Minibinder variants against a CBF/NF-Y/archaeal histone domain protein

The target was the transcription factor CBF/NF-Y/archaeal histone domain-containing protein.

Target sequence: MDEENQKNEQNEPAAEQVDSELAGLPFPHSRVKDLLKSKQKEGVFIKKRAAIELNLWLGKMAEKVAEEIAKSDRAYVAAEDIWRITRRFDAVDIIEEEKKRLDAHLEAIKADVERLQSELKRV

Starting minibinder sequence: SDHRRFSRSATAVAELAREVGNIRAARRARRAQRAARGQPPRVVLRGAFQLLDIFDELDRDIRRMY

Predicted starting complex, target first:
Amino acid sequence: MDEENQKNEQNEPAAEQVDSELAGLPFPHSRVKDLLKSKQKEGVFIKKRAAIELNLWLGKMAEKVAEEIAKSDRAYVAAEDIWRITRRFDAVDIIEEEKKRLDAHLEAIKADVERLQSELKRV
Amino acid sequence: SDHRRFSRSATAVAELAREVGNIRAARRARRAQRAARGQPPRVVLRGAFQLLDIFDELDRDIRRMY
Repeated sequence: MDEENQKNEQNEPAAEQVDSELAGLPFPHSRVKDLLKSKQKEGVFIKKRAAIELNLWLGKMAEKVAEEIAKSDRAYVAAEDIWRITRRFDAVDIIEEEKKRLDAHLEAIKADVERLQSELKRV
Repeated sequence: SDHRRFSRSATAVAELAREVGNIRAARRARRAQRAARGQPPRVVLRGAFQLLDIFDELDRDIRRMY
């Protein structure tokens, strides 16, 4: 109590106050923050709350994968089980790229119509 | 020439609308296309406004895909 408590108060109370939001996270805060930062342009600042929110979201996704695997009711979990379940999230990139193509196509058509509209409106 | 440019745009809108599964928007684009065929600029302009309304709807449809 006494020695451990004093060390905790000097070294750990400040860490506990700083770490109160971080201690409950599913993953190490610095790891998630560094990953997030690794994809940003140089000089972009990562707010602490942003990295925390990404951390929490990743934890929820991991829980959903674990729940899906549990449905098979098998005696072990193998890497193939992870690949099978997570493939659907890999398709998200394909879907987002298709959305980008559709949006670009729509904007091109819209620009053509807007030019026609402008030409039909006499100045 | 103006109704031809509009007709091409209306066709493109109708095809895009069908691609995203909005059949009503596709029909609206085709209806606007038919209504503007061979018409004076005033009517083509009205058709252009109708297509712009459809664009807002299709933009939302694309965002909501999946």

All structures and effects on binding here were predicted by a model, so they are plausible estimates and not measurements.

The first mutant, F55L, was computed to be unfavorable, and the starting design remained the baseline, the best design so far. Phe55, on the binder's third helix, had rested against target Leu106, Ile109, Lys110 and Val113. With leucine there, the binder could not be placed confidently. In this background, the smaller side chain may have covered too little of that mostly nonpolar patch.

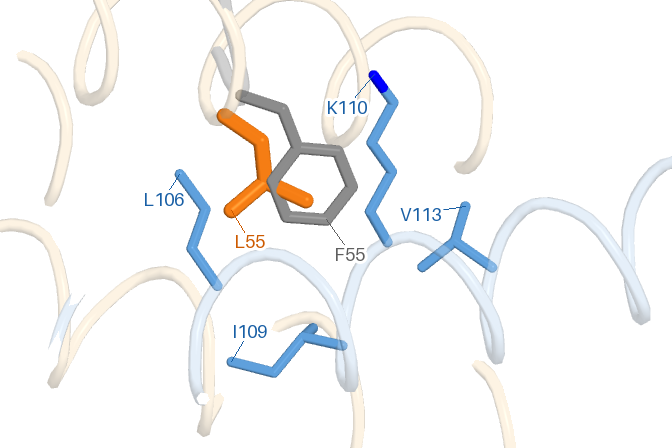
F55L is overlaid on the baseline pose, with the old side chain in gray, the new one in orange, and target Leu106, Ile109, Lys110 and Val113 in blue. The close-ups each come from a single predicted structure, whose polar contacts are dashed; the text follows the consensus of the predictions, so the two can differ.

M65Y, in the binder's C-terminal loop, also came out as unfavorable. Met65 had lain against target Leu102 and made a backbone hydrogen bond to target Lys99. The mutant's position was uncertain, perhaps because a rigid ring could not settle where flexible methionine had.

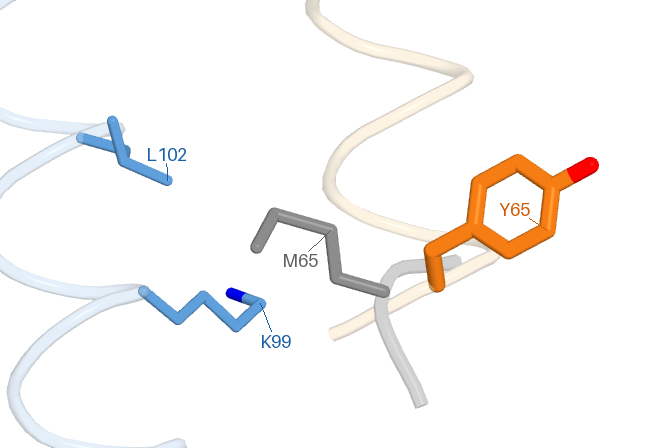
M65Y is shown with target Lys99 and Leu102.

The third-helix swap L52Y was computed to be strongly unfavorable. Binder Leu52 had made a nonpolar contact with target Val113, and no reliable complex emerged with tyrosine. The site probably lacked room for a large aromatic group.

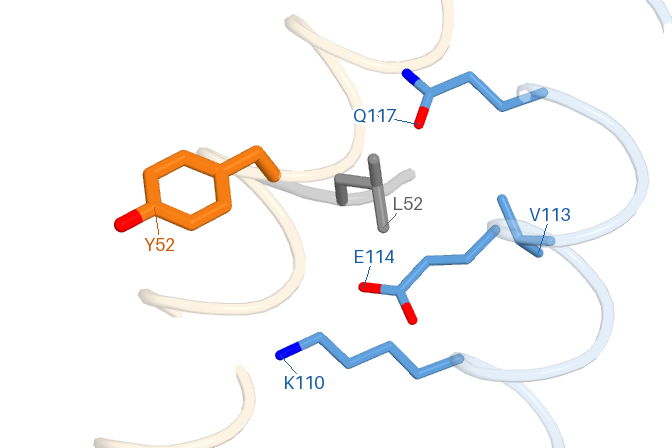
L52Y is overlaid on the baseline pose beside target Lys110, Val113, Glu114 and Gln117.

On the binder's first helix, V13Y was strongly unfavorable in the prediction. Val13 had only grazed target Ile109, so the loss of that contact hardly explained why the mutant had no dependable placement. Tyrosine may have crowded the interface or the binder's own helices.

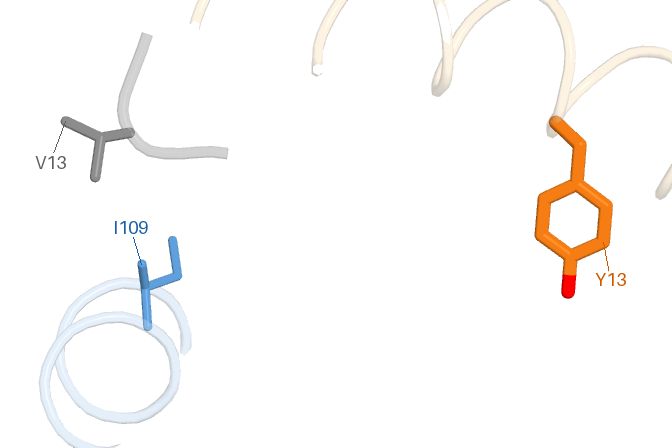
V13Y is set on the baseline pose next to target Ile109.

F49D, on the third helix, was computed to be favorable and became the baseline. Binder Phe49 had leaned on target Gln117 and Lys121, whereas Asp49 formed a hydrogen bond to that glutamine. Both target side chains have polar ends, which likely suited a carboxylate better than a hydrophobic ring.

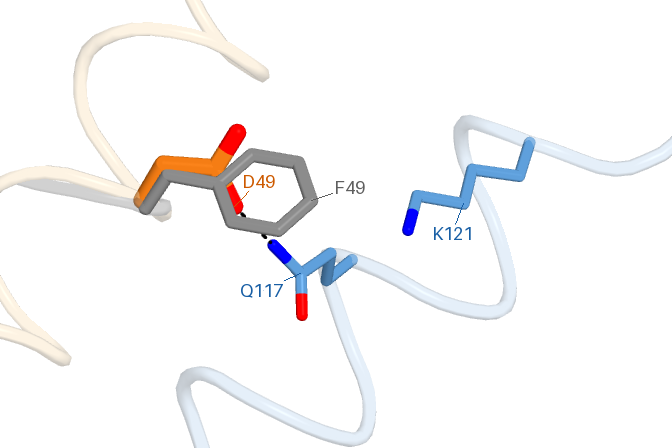
F49D appears with target Gln117 and Lys121.

The next mutant paired L51K with I62H, both on the third helix, and the computed effect was strongly unfavorable. In the baseline, binder Leu51 had brushed target Val113 and binder Ile62 had sat against target Leu102. The mutant could not be positioned reliably. Charged or polar groups were plausibly poor partners for these nonpolar residues, though the effects of the two swaps could not be separated.

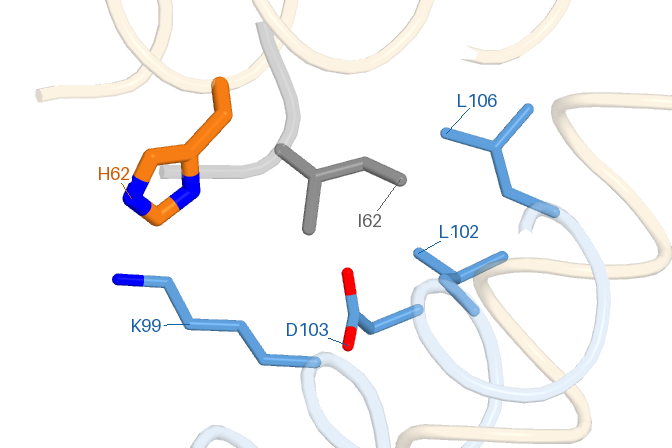
I62H is overlaid on the baseline pose among target Lys99, Leu102, Asp103 and Leu106.

D59E was computed to be neutral and was not kept. Asp59, on the binder's third helix, had been near the similarly charged target Asp103. The longer glutamate reached target Leu106 but lay close to target Glu107, so the swap seemed to move the repulsion without relieving it.

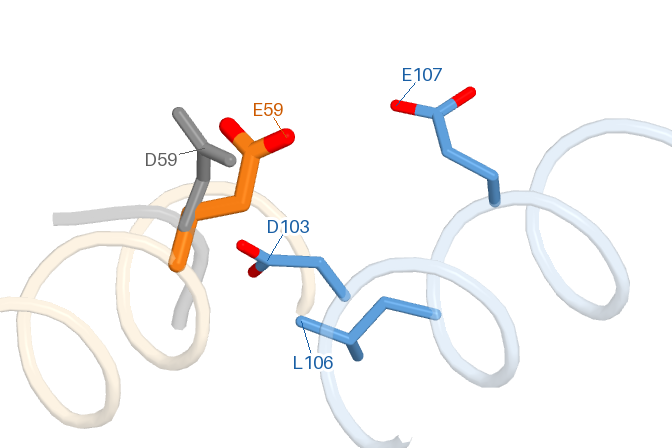
D59E is shown beside target Asp103, Leu106 and Glu107.

For I62L, the prediction was unfavorable. Binder Ile62 had contacted target Leu102, and the leucine version gave no trustworthy arrangement of the two chains. These side chains match in size and are similarly hydrophobic, which suggested that the position of the branch mattered here.

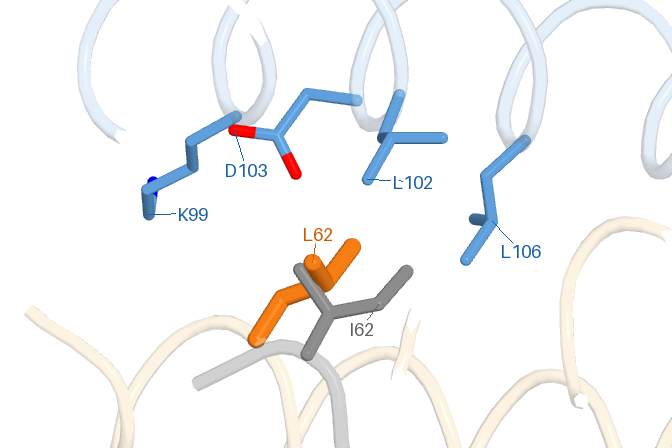
I62L is drawn with target Lys99, Leu102, Asp103 and Leu106.

Together, the third-helix swaps L45D and R63N were computed to make little difference, and the baseline stood. Binder Leu45 had lain across target Gln117, Leu120 and Lys121, while Asp45 offered a hydrogen bond to the glutamine instead. Binder position 63 only skimmed target Lys99 before and after. In the binder's loop, Tyr66 gained contact with target Glu98 and Leu102 as Met65 lost its contact with that leucine. The gains and losses may have roughly cancelled.

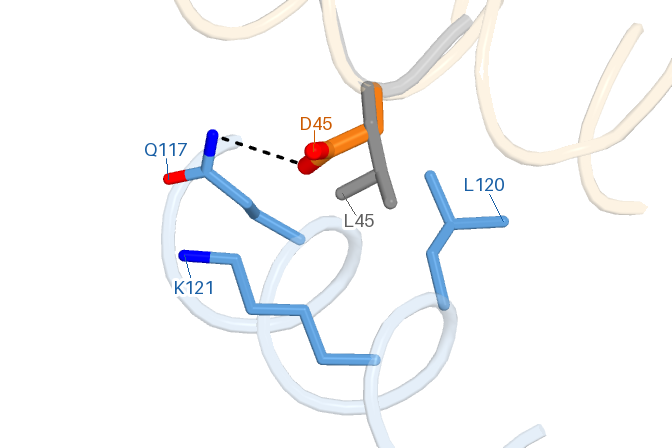
L45D appears beside target Gln117, Leu120 and Lys121.

Combining F55D with D59V was computed to be strongly unfavorable. Valine removed the binder's negative charge near target Asp103, but aspartate replaced the ring that had covered target Leu106, Ile109, Lys110 and Val113, and the complex became uncertain. Burying a charge on that patch was the likelier cause, although neither swap was tested alone.

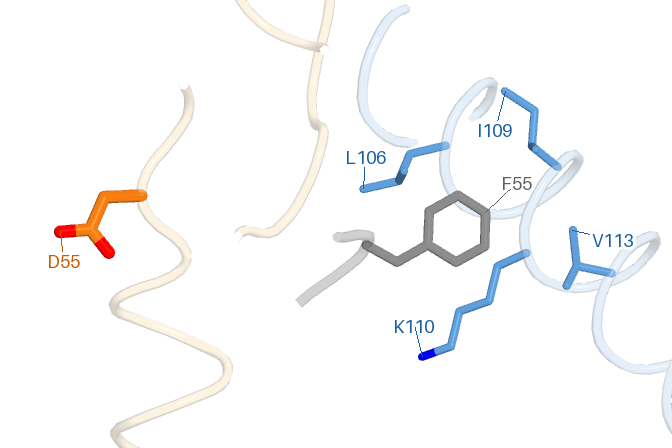
F55D is set on the baseline pose with target Leu106, Ile109, Lys110 and Val113.

The charge reversal R5E, on the first helix, came out as neutral and was not carried forward. Binder Arg5 had rested on target Leu116 and formed a salt bridge with target Glu119. Glutamate lost the bridge and kept only a glancing contact with the leucine. The contacts did not explain why this cost so little.

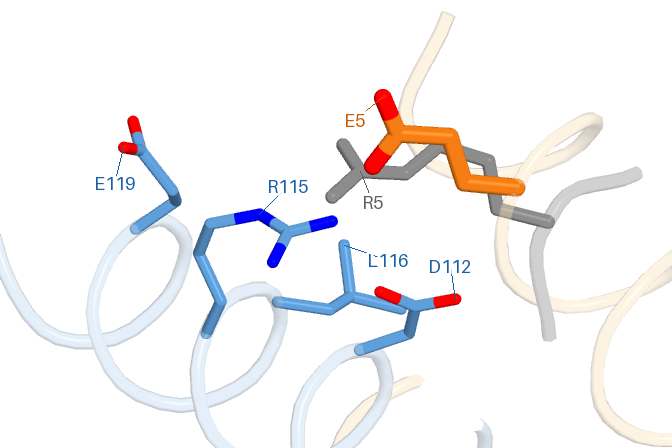
R5E is shown with target Asp112, Arg115, Leu116 and Glu119.

At the binder's C-terminus, Y66Q was computed to be favorable, and it joined F49D in the baseline. Tyr66 had pressed against target Ile95, which glutamine scarcely reached, but the neighboring binder Met65 now also settled against target Lys99. Removing the ring may have let the loop seat its methionine better.

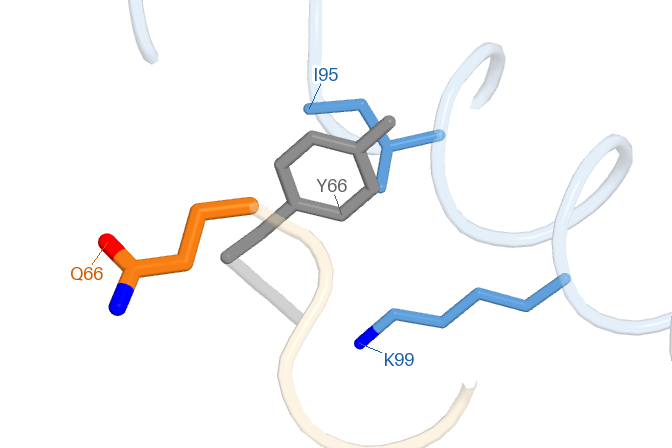
Y66Q is drawn beside target Ile95 and Lys99.

M65D gave a strongly unfavorable prediction. Binder Met65 had been nestled against target Lys99 and Leu102, with its backbone hydrogen bonded to the lysine, and the mutant had no well-defined placement. A short, charged aspartate presumably could not replace methionine's long nonpolar chain, even with a lysine nearby.

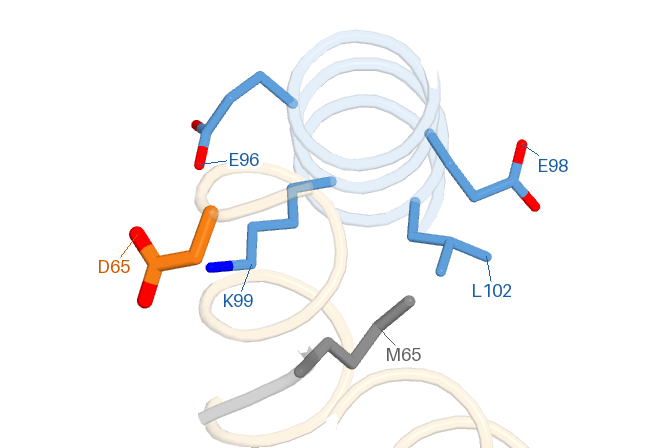
M65D is overlaid on the baseline pose near target Glu96, Glu98, Lys99 and Leu102.

The first-helix swap L16F was likewise computed to be strongly unfavorable. Binder Leu16 had fitted against target His105 and Leu106, and with phenylalanine the model could not settle on a complex. The side chain remained hydrophobic, so its bulk or flat shape was the probable difficulty.

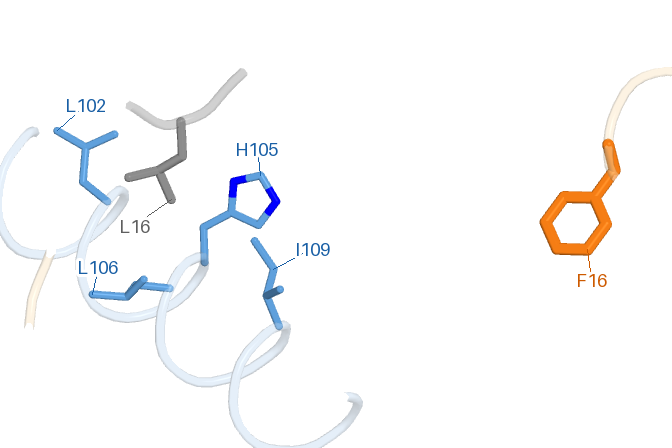
L16F is set on the baseline pose among target Leu102, His105, Leu106 and Ile109.

L52V was computed to be favorable and was added to the baseline. Binder Leu52 had sat against target Val113, while valine only lightly met target Val113 and Gln117. Farther along the helix, binder Asp59 gained a salt bridge with target Lys110, and binder Ile62 reached target Leu106. Binder Arg5 and Ala48 lost their respective contacts with target Leu116 and Gln117. Taken with L52Y, this suggested that a smaller side chain let the third helix sit more comfortably.

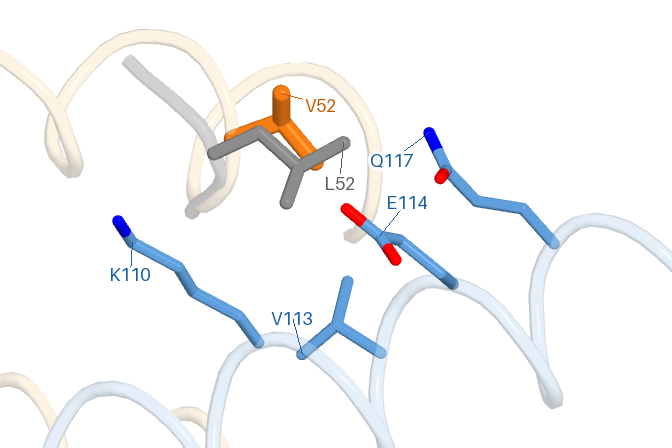
L52V appears with target Lys110, Val113, Glu114 and Gln117.

A mutant carrying L16F and M65W was predicted to be strongly unfavorable. Binder Leu16 had met target His105 and Leu106, and binder Met65 had met target Lys99 and Leu102. With rings at both positions, no convincing complex was found. L16F had already done very poorly alone, so the share due to tryptophan was unknown.

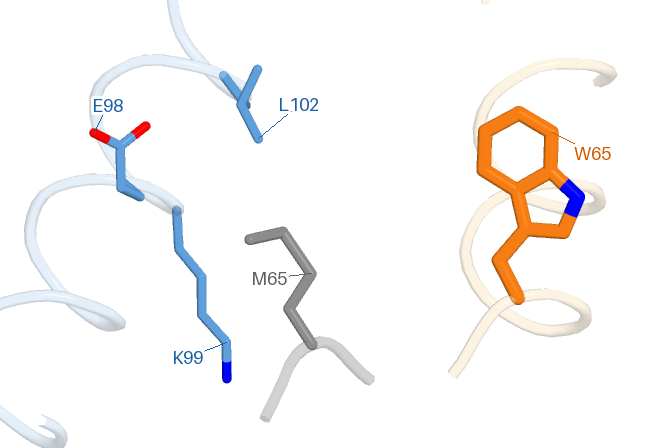
M65W is overlaid on the baseline pose beside target Glu98, Lys99 and Leu102.

Near the start of the first helix, D2Y was computed to be strongly unfavorable. Binder Asp2 had touched target Leu116 and Leu120, close to the like charge of target Glu119. Tyrosine removed that repulsion, yet left the binder's placement in doubt, possibly because the ring was too large for the site.

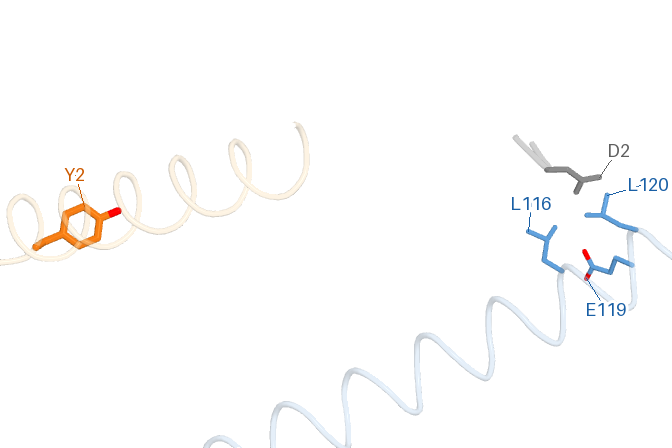
D2Y is set on the baseline pose with target Leu116, Glu119 and Leu120.

D59E, repeated on the updated baseline, was again computed to be neutral and was left out. Both binder acids formed a salt bridge with target Lys110 and sat near target Glu107. Glutamate also avoided target Asp103 and touched target Leu106, with no evident net benefit.

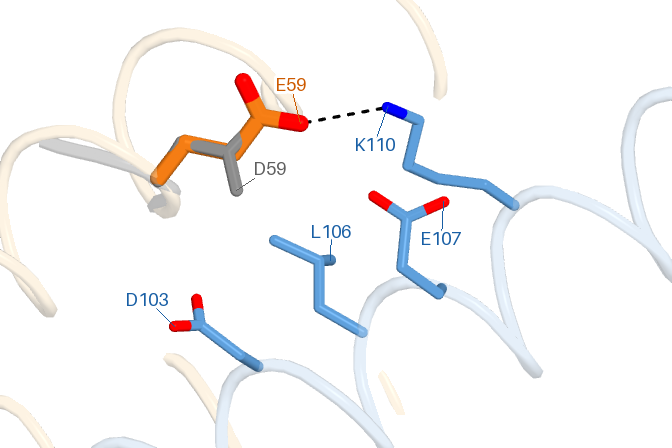
D59E is shown among target Asp103, Leu106, Glu107 and Lys110.

The pairing of D2I with F55L was computed to be favorable, and both swaps were kept. Binder Ile2 lay against target Leu120, without aspartate's contact with target Leu116 or its like charge near target Glu119. Binder Leu55 retained target Ile109 and Lys110 but gave up Leu106 and Val113. Elsewhere, binder Arg5, Leu16 and Pro41 gained contacts with target Leu116, Ile109 and Val123, respectively. Binder Phe6 parted from target Leu116, binder Leu58 parted from target Leu106, and binder Asp59 lost its salt bridge.

A compact nonpolar residue plausibly suited position 2 better than an acid, and F55L alone had been unfavorable in the starting design. However, the baseline had since changed and D2I was never tested alone, so neither swap could be given the credit.

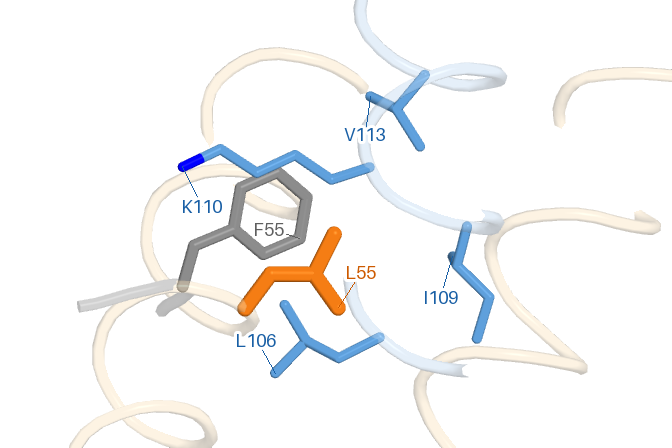
F55L is drawn with target Leu106, Ile109, Lys110 and Val113.

That mutant was the best design overall. It carried D2I, F49D, L52V, F55L and Y66Q, was computed to be far more favorable than the start, and had a confidently predicted interface.

Final sequence: SIHRRFSRSATAVAELAREVGNIRAARRARRAQRAARGQPPRVVLRGADQLVDILDELDRDIRRMQ

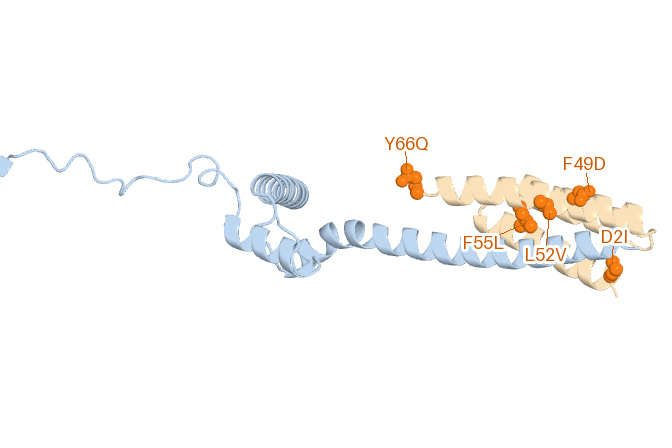
The whole final complex is shown with the target in pale blue, the binder in pale orange, and the side chains that differ from the start as orange spheres.

Overall, the predictions favored moderately sized nonpolar side chains along the hydrophobic stripe of the target helix, from Leu102 to Leu120. From the binder's first helix, Ile2 met target Leu120, Ala12 met target Ile109, and Leu16 met target Leu106 and Ile109. From the third, Val44 and Leu45 covered target Leu120, Leu51 covered target Val113, and Leu55 covered target Ile109 and Lys110, although leucine at 55 was favored only alongside the other retained swaps. Around target Lys99 and Leu102, the predictions preferred a beta-branched isoleucine at binder position 62 and a flexible methionine at 65.

Beside that stripe, they favored a small valine at binder position 52, a polar glutamine at 66, and an aspartate at 49 that hydrogen bonded to target Gln117. The final model had salt bridges from binder Arg5 to target Glu119 and from binder Asp56 to target Lys110, but reversing the charge at 5 had changed little and position 56 was never varied. The predictions argued against aromatic rings at binder positions 2, 13, 16, 52 and 65, and against aspartate at 65. On the weaker evidence of paired swaps, they also argued against charged or polar side chains at 51, 55 and 62.